# Minibinder design against a Bdellovibrio bacteriovorus HPt domain-containing protein

Target sequence: MNKLDFKEVLDRNFLGDWDLFKIVTDTFCDTVPGQLGDLKAAIASRQNKRIKETAHKLKGSVAHFHHLDPVTTAKSIEEQWQNPNYPEIEASFIRLNGEILTLMADLKTICSAK

Starting binder: SEKEEVEKELEKIKKRHIRKLYERLGKIYEEVKEEAKENGDDSEEDVEAEYASLAQLQLGIFFDIMRFLVEQRLGN

The two are predicted to dock like this:
């Protein structure tokens, strides 16, 4: 599992702006659980267009933190929407959910240690 | 209102971050120029093309972050 390089993310994506990083992190942690729920529901109901849309939204949400694992996992779900392998998508969702929970925990630790 | 407070906060963030972006783009341009002189490939066209590519990436990151904040803070 790739390690979050906080200093690189802060410098490259947030231009060293800690206040911006904190607001984006708080917004991410507040909204992403709902986005995961939406993707889970779309997969459970086999609604392929919704799977694409919710996976795409999750991919964009996690991309701000340059953490390759959840971006790659969300992309793999998104790309399968027209010809889905549902057991594979379900396994990918479980992986994505765990990767995002880890990212959220890491971000909260970083913001608390400030 | 609460929506007005969020809009004011986002405008303040946008103005601050645009200033930092301008400063970063200036540093990128100087670095591209210095690297080109060291390599002997310092034609104005080559420097400007390399800078444009790097600046485009930075602008994309900026717009992605602002879009995320607007969508999640105002579009809910």
């Amino acid at each position: 599992m790739n390690k979050l390089d906080f200093k690189e993310v802060l410098d490259r994506n947030f231009l060293g702006d800690w206040d911006l990083f904190k607001i984006v992190t708080d917004t991410f942690c507040d909204t992403v659980p709902g986005q995961l729920g939406d993707l889970k529901a779309a997969i459970a109901s086999r609604q392929n267009k919704r799977i694409k849309e919710t996976a795409h939204k999750l991919k964009g949400s996690v991309a701000h933190f340059h953490h390759l694992d959840p971006v790659t996992t969300a992309k793999s779900i998104e790309e399968q929407w027209q010809n889905p392998n549902y057991p594979e998508i379900e396994a990918s969702f479980i992986r994505l959910n765990g990767e995002i929970l880890t990212l959220m925990a890491d971000l909260k630790t970083i913001c608390s240690a400030k | 209102s609460e929506k007005e407070e969020v809009e004011k906060e986002l405008e303040k963030i946008k103005k601050r971050h645009i200033r930092k972006l301008y400063e970063r783009l200036g540093k990128i341009y100087e670095e591209v120029k210095e690297e080109a002189k060291e390599n002997g490939d310092d034609s104005e066209e080559d420097v400007e093309a390399e800078y444009a590519s790097l600046a485009q990436l930075q602008l994309g990151i900026f717009f992605d972050i602002m879009r995320f904040l607007v969508e999640q803070r105002l579009g809910n």

All structures and binding outcomes here are computed, and none has been tested by experiment.

## Both helices of the binding face

Step 1. The likely effect of L21M and D64E is that binding gets weaker than in the baseline, the best design so far. On binder helix 1, L21 rests against target L15, which methionine only grazes. On helix 2, either acid at position 64 just brushes target H64. Looser hydrophobic packing is a plausible cause, and neither replacement is kept.

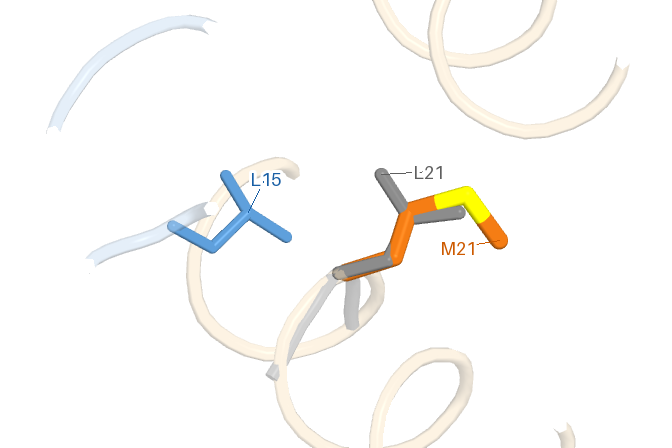
L21M beside target L15, with the old side chain gray, the new one orange and target residues blue. Only one of the repeated predictions is pictured each time, with dashes for its possible hydrogen bonds; some don't hold up in repeat predictions, and the text doesn't count them.

Step 2. Adding R24Y and L69G should make binding weaker. Tyrosine still meets target L15 but gives up the arginine's salt bridge and backbone hydrogen bond to target D11. Glycine removes the side chain that covered target I23 and V24. Either loss could matter, and the baseline stands.

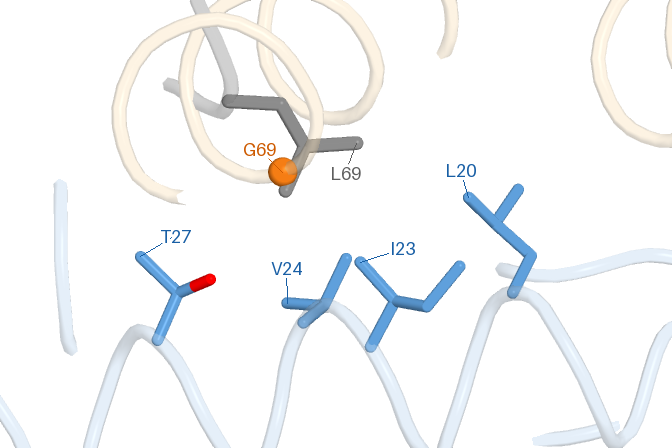
L69G with target L20, I23, V24 and T27.

Step 3. Once I65Q and Q72H are in the sequence, predicted affinity is higher. I65 lay against target F14 and L20; glutamine keeps F14 and hydrogen-bonds to the backbone of target N13. H72 covers target T27 and T31 as Q72 did. Binder R16 also gains a salt bridge to target D19, and binder H17 a hydrogen bond to target D17. The added polar bonds may explain the gain, though neither replacement is tested alone. Both join the baseline.

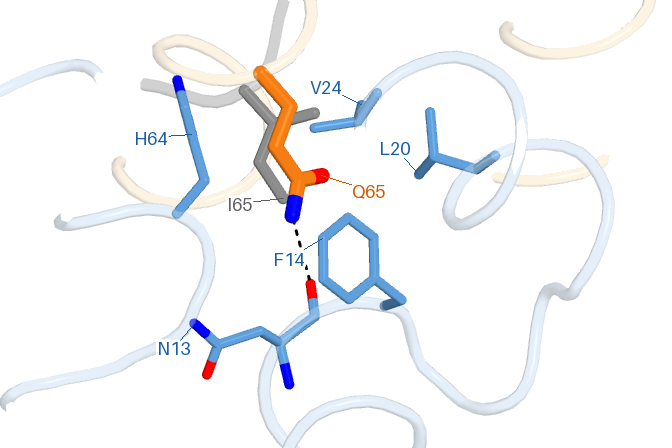
I65Q with target N13, F14, L20, V24 and H64.

## Helix 1 and binder position 61

Step 4. The binder is modified through E9Y, I61Q and N76Q, and its predicted affinity holds steady. Y9 reaches target I23 as binder I13 loses it. Position 61 trades contact with target N13 for a hydrogen bond to the target R12 backbone, while position 76 stays off the interface. Gains and losses appear to cancel, so none is kept.

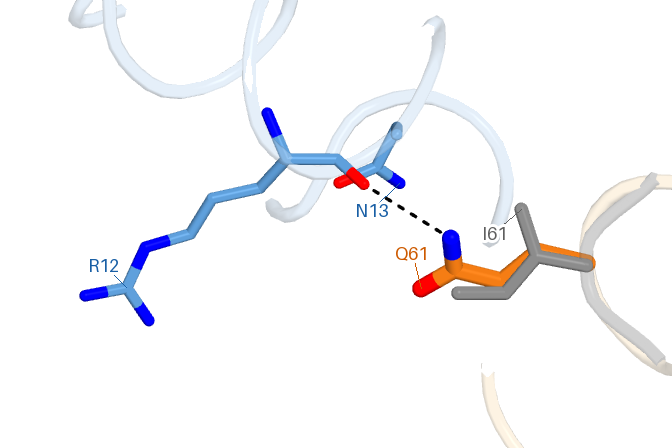
I61Q with target R12 and N13.

Step 5. In silico, the affinity of the H17Y, L21I and R24Y variant declines, and it is set aside. Y17 retains the histidine's contacts with target F14, L15 and L20 but hydrogen-bonds to the N13 backbone instead of D17. I21 still meets target L15. Y24 again forfeits the bonds to target D11, a loss shared with step 2 that suggests this acid needs a positive partner.

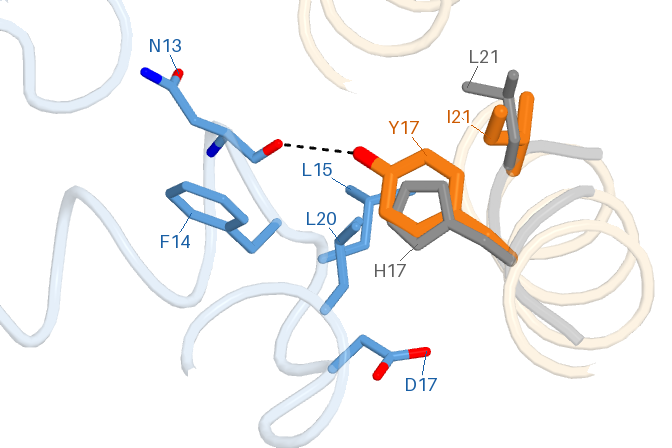
H17Y and L21I with target N13, F14, L15, D17 and L20.

Step 6. Once K12E and I61Q are introduced, the design is expected to be a much weaker binder. Position 12 has no lasting target contact either way, and Q61 still touches target N13. Elsewhere, binder R24 loses its backbone bond to target D11, and binder K20 leaves target L15 while forming a salt bridge with D17. An extra negative charge may sit badly near these acids, but the contacts do not explain so large a drop. Both are discarded.

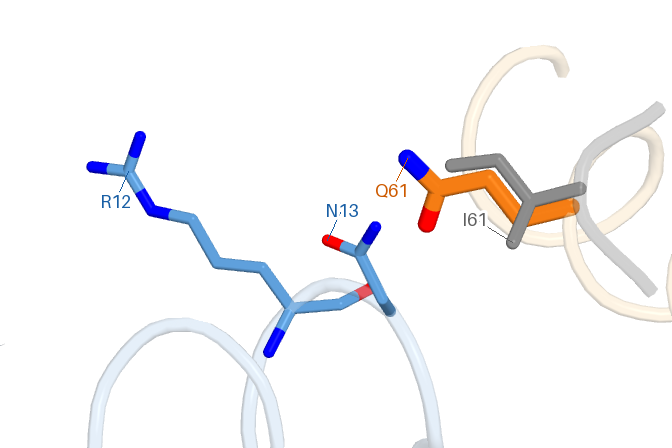
I61Q beside target R12 and N13.

Step 7. The likely effect of I13L and R67S is that binding gets weaker. I13 spans target L20 and I23, whereas leucine reaches only L20. Position 67 makes no stable contact in either form, so the altered hydrophobic fit at 13 is the more likely cause. The baseline is unchanged.

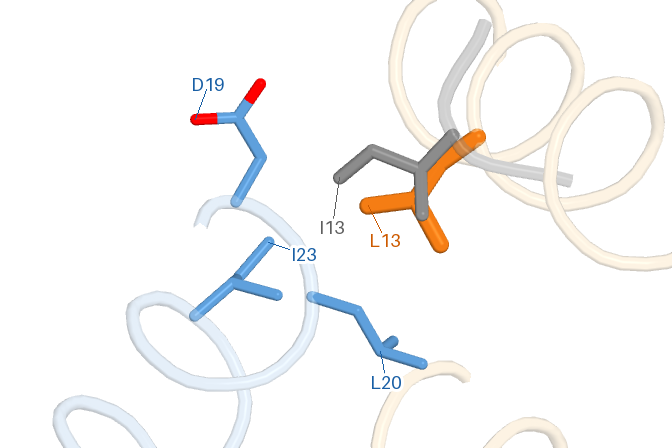
I13L with target D19, L20 and I23.

## Around binder F68

Step 8. Adding R24H, F68L and R73G should make binding far weaker. The complex can no longer be modelled reliably, so only the old contacts are informative. Binder R24 held target D11, F68 lay across target V24, T27, F28, S61 and H64, and R73 hydrogen-bonded to target T27. Shrinking all three probably removes support across the interface, and the variant is dropped.

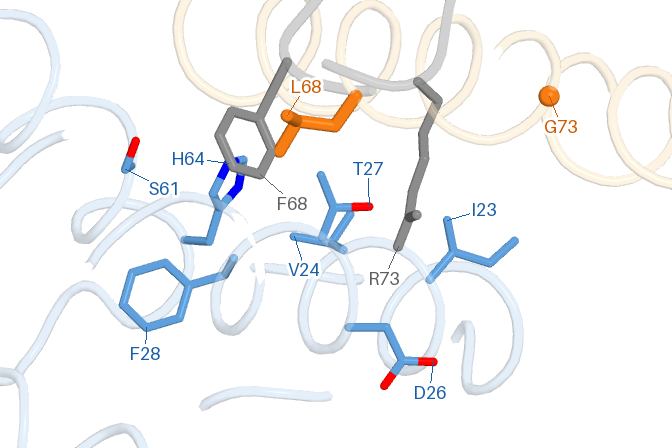
F68L and R73G with target I23, V24, D26, T27, F28, S61 and H64.

Step 9. With L10S, F68W and L69A in the sequence, predicted affinity is far lower, and again the binder's placement is uncertain. L10 only skimmed target I23, but L69 covered target I23, V24 and T27, a reach alanine lacks. Tryptophan may also fit the F68 site poorly. The blame cannot be divided, and none is retained.

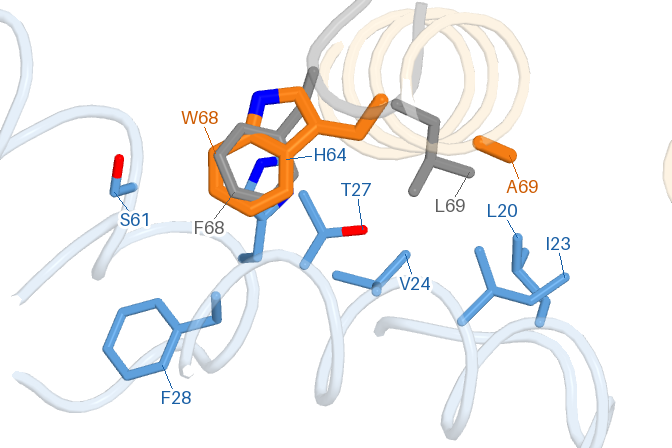
F68W and L69A with target L20, I23, V24, T27, F28, S61 and H64.

## Around the target's L15–D17 loop

Step 10. The binder is modified through K12E and I13L, and its predicted affinity falls. As in step 7, L13 keeps target L20 and misses I23, while E12 stays out of contact. This repeat supports isoleucine at 13. It also suggests that K12E alone does not account for the steeper fall in step 6. Neither is adopted.

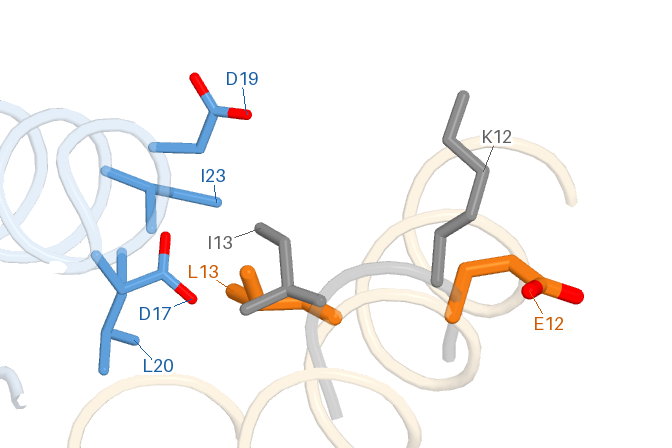
I13L and K12E with target D17, D19, L20 and I23.

Step 11. In silico, the E9Y, H17G and K20R variant improves on the baseline's affinity. R20 keeps the lysine's contacts with target L15 and D17 and adds hydrogen bonds to the backbone of L15 and G16, a natural role for a guanidinium group. G17 gives up most of the histidine's contacts, but binder F62 now meets target L15 and L20, perhaps using the vacated space. Y9 takes over target I23 from binder I13, as it did without net benefit in step 4. The gain belongs to the combination, and all three enter the baseline.

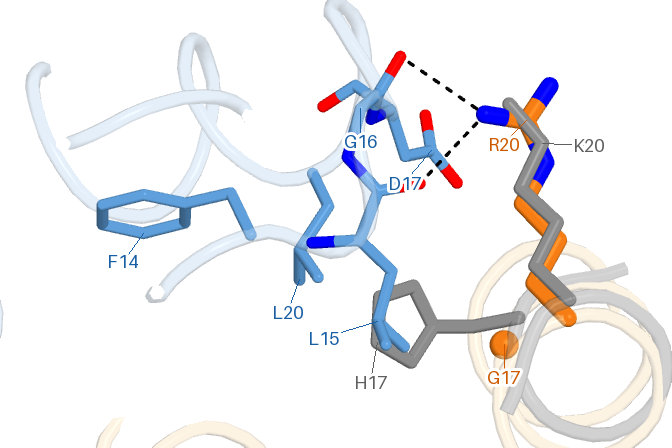
K20R and H17G with target F14, L15, G16, D17 and L20.

## Along helix 2

Step 12. Once V6T and I61Q are introduced, the design is predicted to be neither a tighter nor a weaker binder. Position 6 is away from the interface. Q61 only brushes target R12 and N13, while binder Q65 picks up target V24. These small shifts leave the baseline in place.

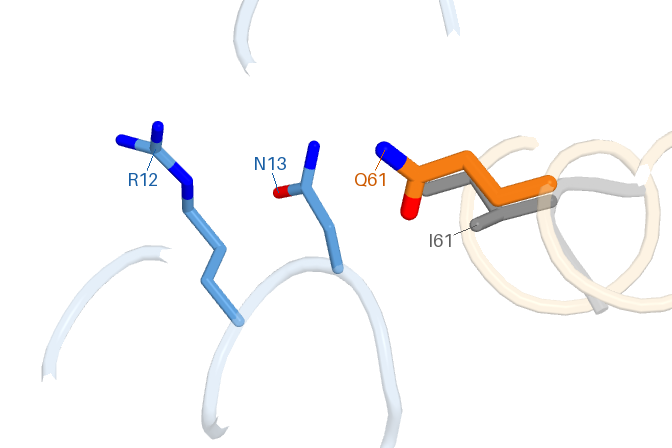
I61Q near target R12 and N13.

Step 13. The likely effect of L57A and M66F is that binding gets neither stronger nor weaker. Position 57 does not engage the target. F66 reaches target L20, but binder F62 loses it, so one ring seems simply to substitute for another. Neither replacement is carried forward.

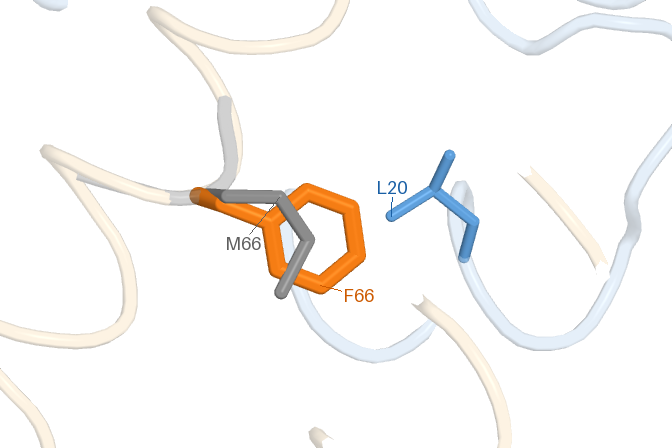
M66F with target L20.

Step 14. Adding G60Q and I61Q should make binding no different. Q60 finds no partner. Q61 keeps target N13 and hydrogen-bonds to the backbone of R12 and N13, yet the baseline stands. Such bonds may only repay the cost of taking polar groups out of water.

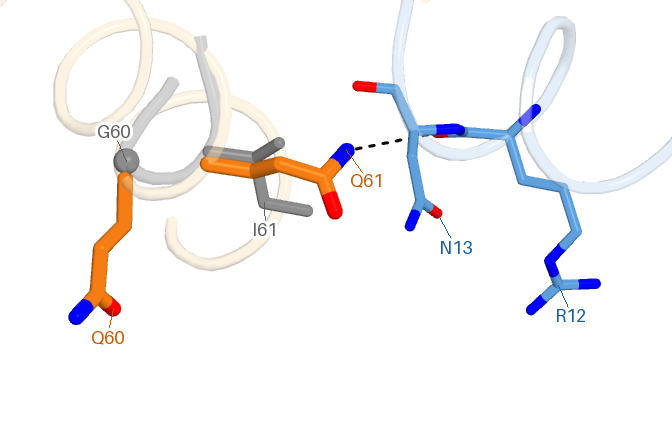
I61Q and G60Q with target R12 and N13.

Step 15. Once R20A, L69V and R73M are in the sequence, predicted affinity is much lower. A20 still touches target L15 but loses the hydrogen bonds to that loop. V69 keeps target I23 and V24 and falls short of T27. M73 abandons the arginine's hydrogen bond to target T27 and salt bridge to D30. Binder K12 gains a salt bridge to target D19, apparently too little to offset these losses. All three are rejected.

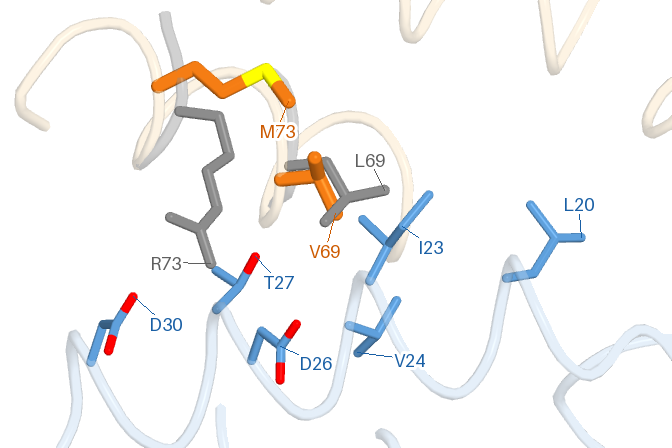
L69V and R73M with target L20, I23, V24, D26, T27 and D30.

Step 16. The binder is modified through E11D and I61Q, and its predicted affinity holds steady. Binder position 11 stays clear of the target, and Q61 repeats the glancing contacts of step 12. Position 61 appears tolerant of glutamine, but the baseline keeps isoleucine.

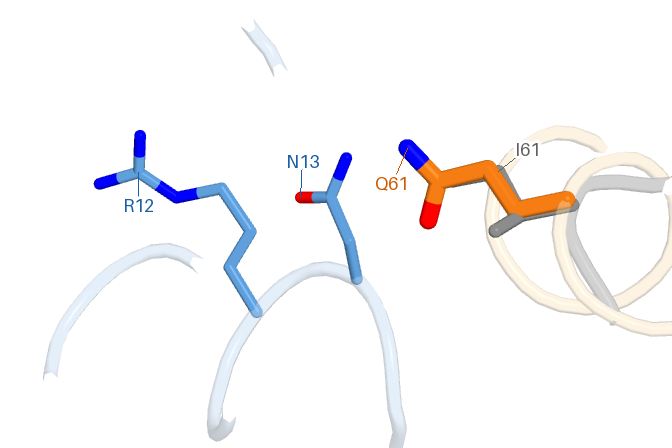
I61Q next to target R12 and N13.

Step 17. In silico, the affinity of the K8A, D41N and D64N variant is on par with the baseline. Binder positions 8 and 41 lie outside the interface, and N64 grazes target H64 just as aspartate did. With the contacts essentially unchanged, none is kept.

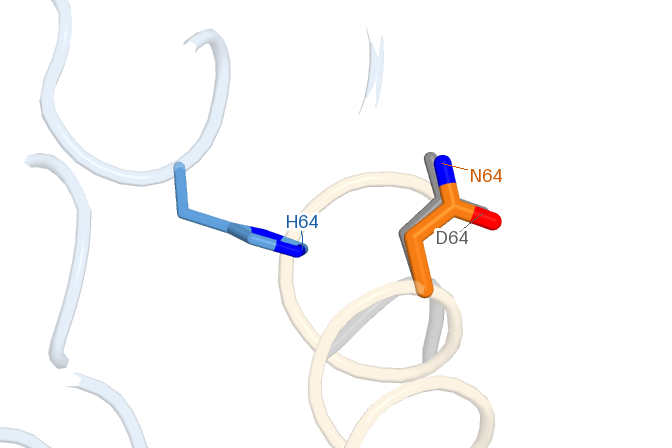
D64N with target H64.

## What the target wants from a binder

The best design comes from step 11. It carries E9Y, H17G, K20R, I65Q and Q72H, and is predicted to bind far better than the starting binder, with a confidently modelled interface.

Final binder: SEKEEVEKYLEKIKKRGIRRLYERLGKIYEEVKEEAKENGDDSEEDVEAEYASLAQLQLGIFFDQMRFLVEHRLGN

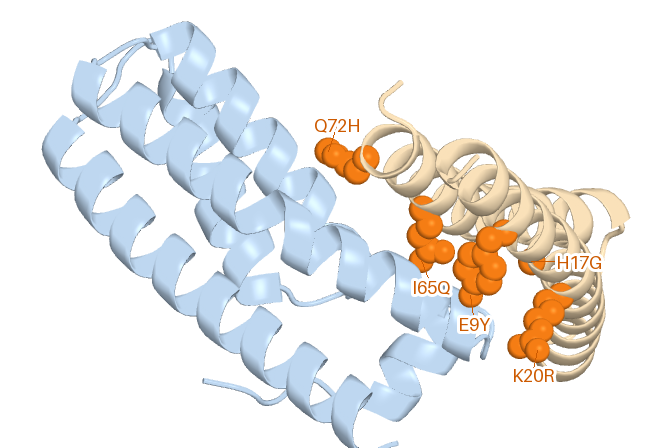
The final complex, with the target pale blue, the binder pale orange and side chains that differ from the start as orange spheres.

The predictions favor a hydrophobic center. Binder F68 and L69 cover the target helix around V24 and T27, with H72 alongside at T27 and T31. Binder Y9, I13, L21 and F62 cover target L15, L20 and I23 between them, and glycine at 17 may make room for F62.

Around that center, they favor long polar side chains with definite partners. Binder R24 pairs with target D11, R16 with D17 and D19, and R73 with D30. Binder R20 bonds to the backbone of target L15 and G16, and Q65 to that of target N13.

They disfavor replacing R20, R24 or R73, shortening L69, exchanging F68 for leucine or tryptophan, and introducing I13L or K12E, though each was tried only alongside other replacements. Extra hydrogen bonds at position 61 and changes away from the interface bring no predicted gain.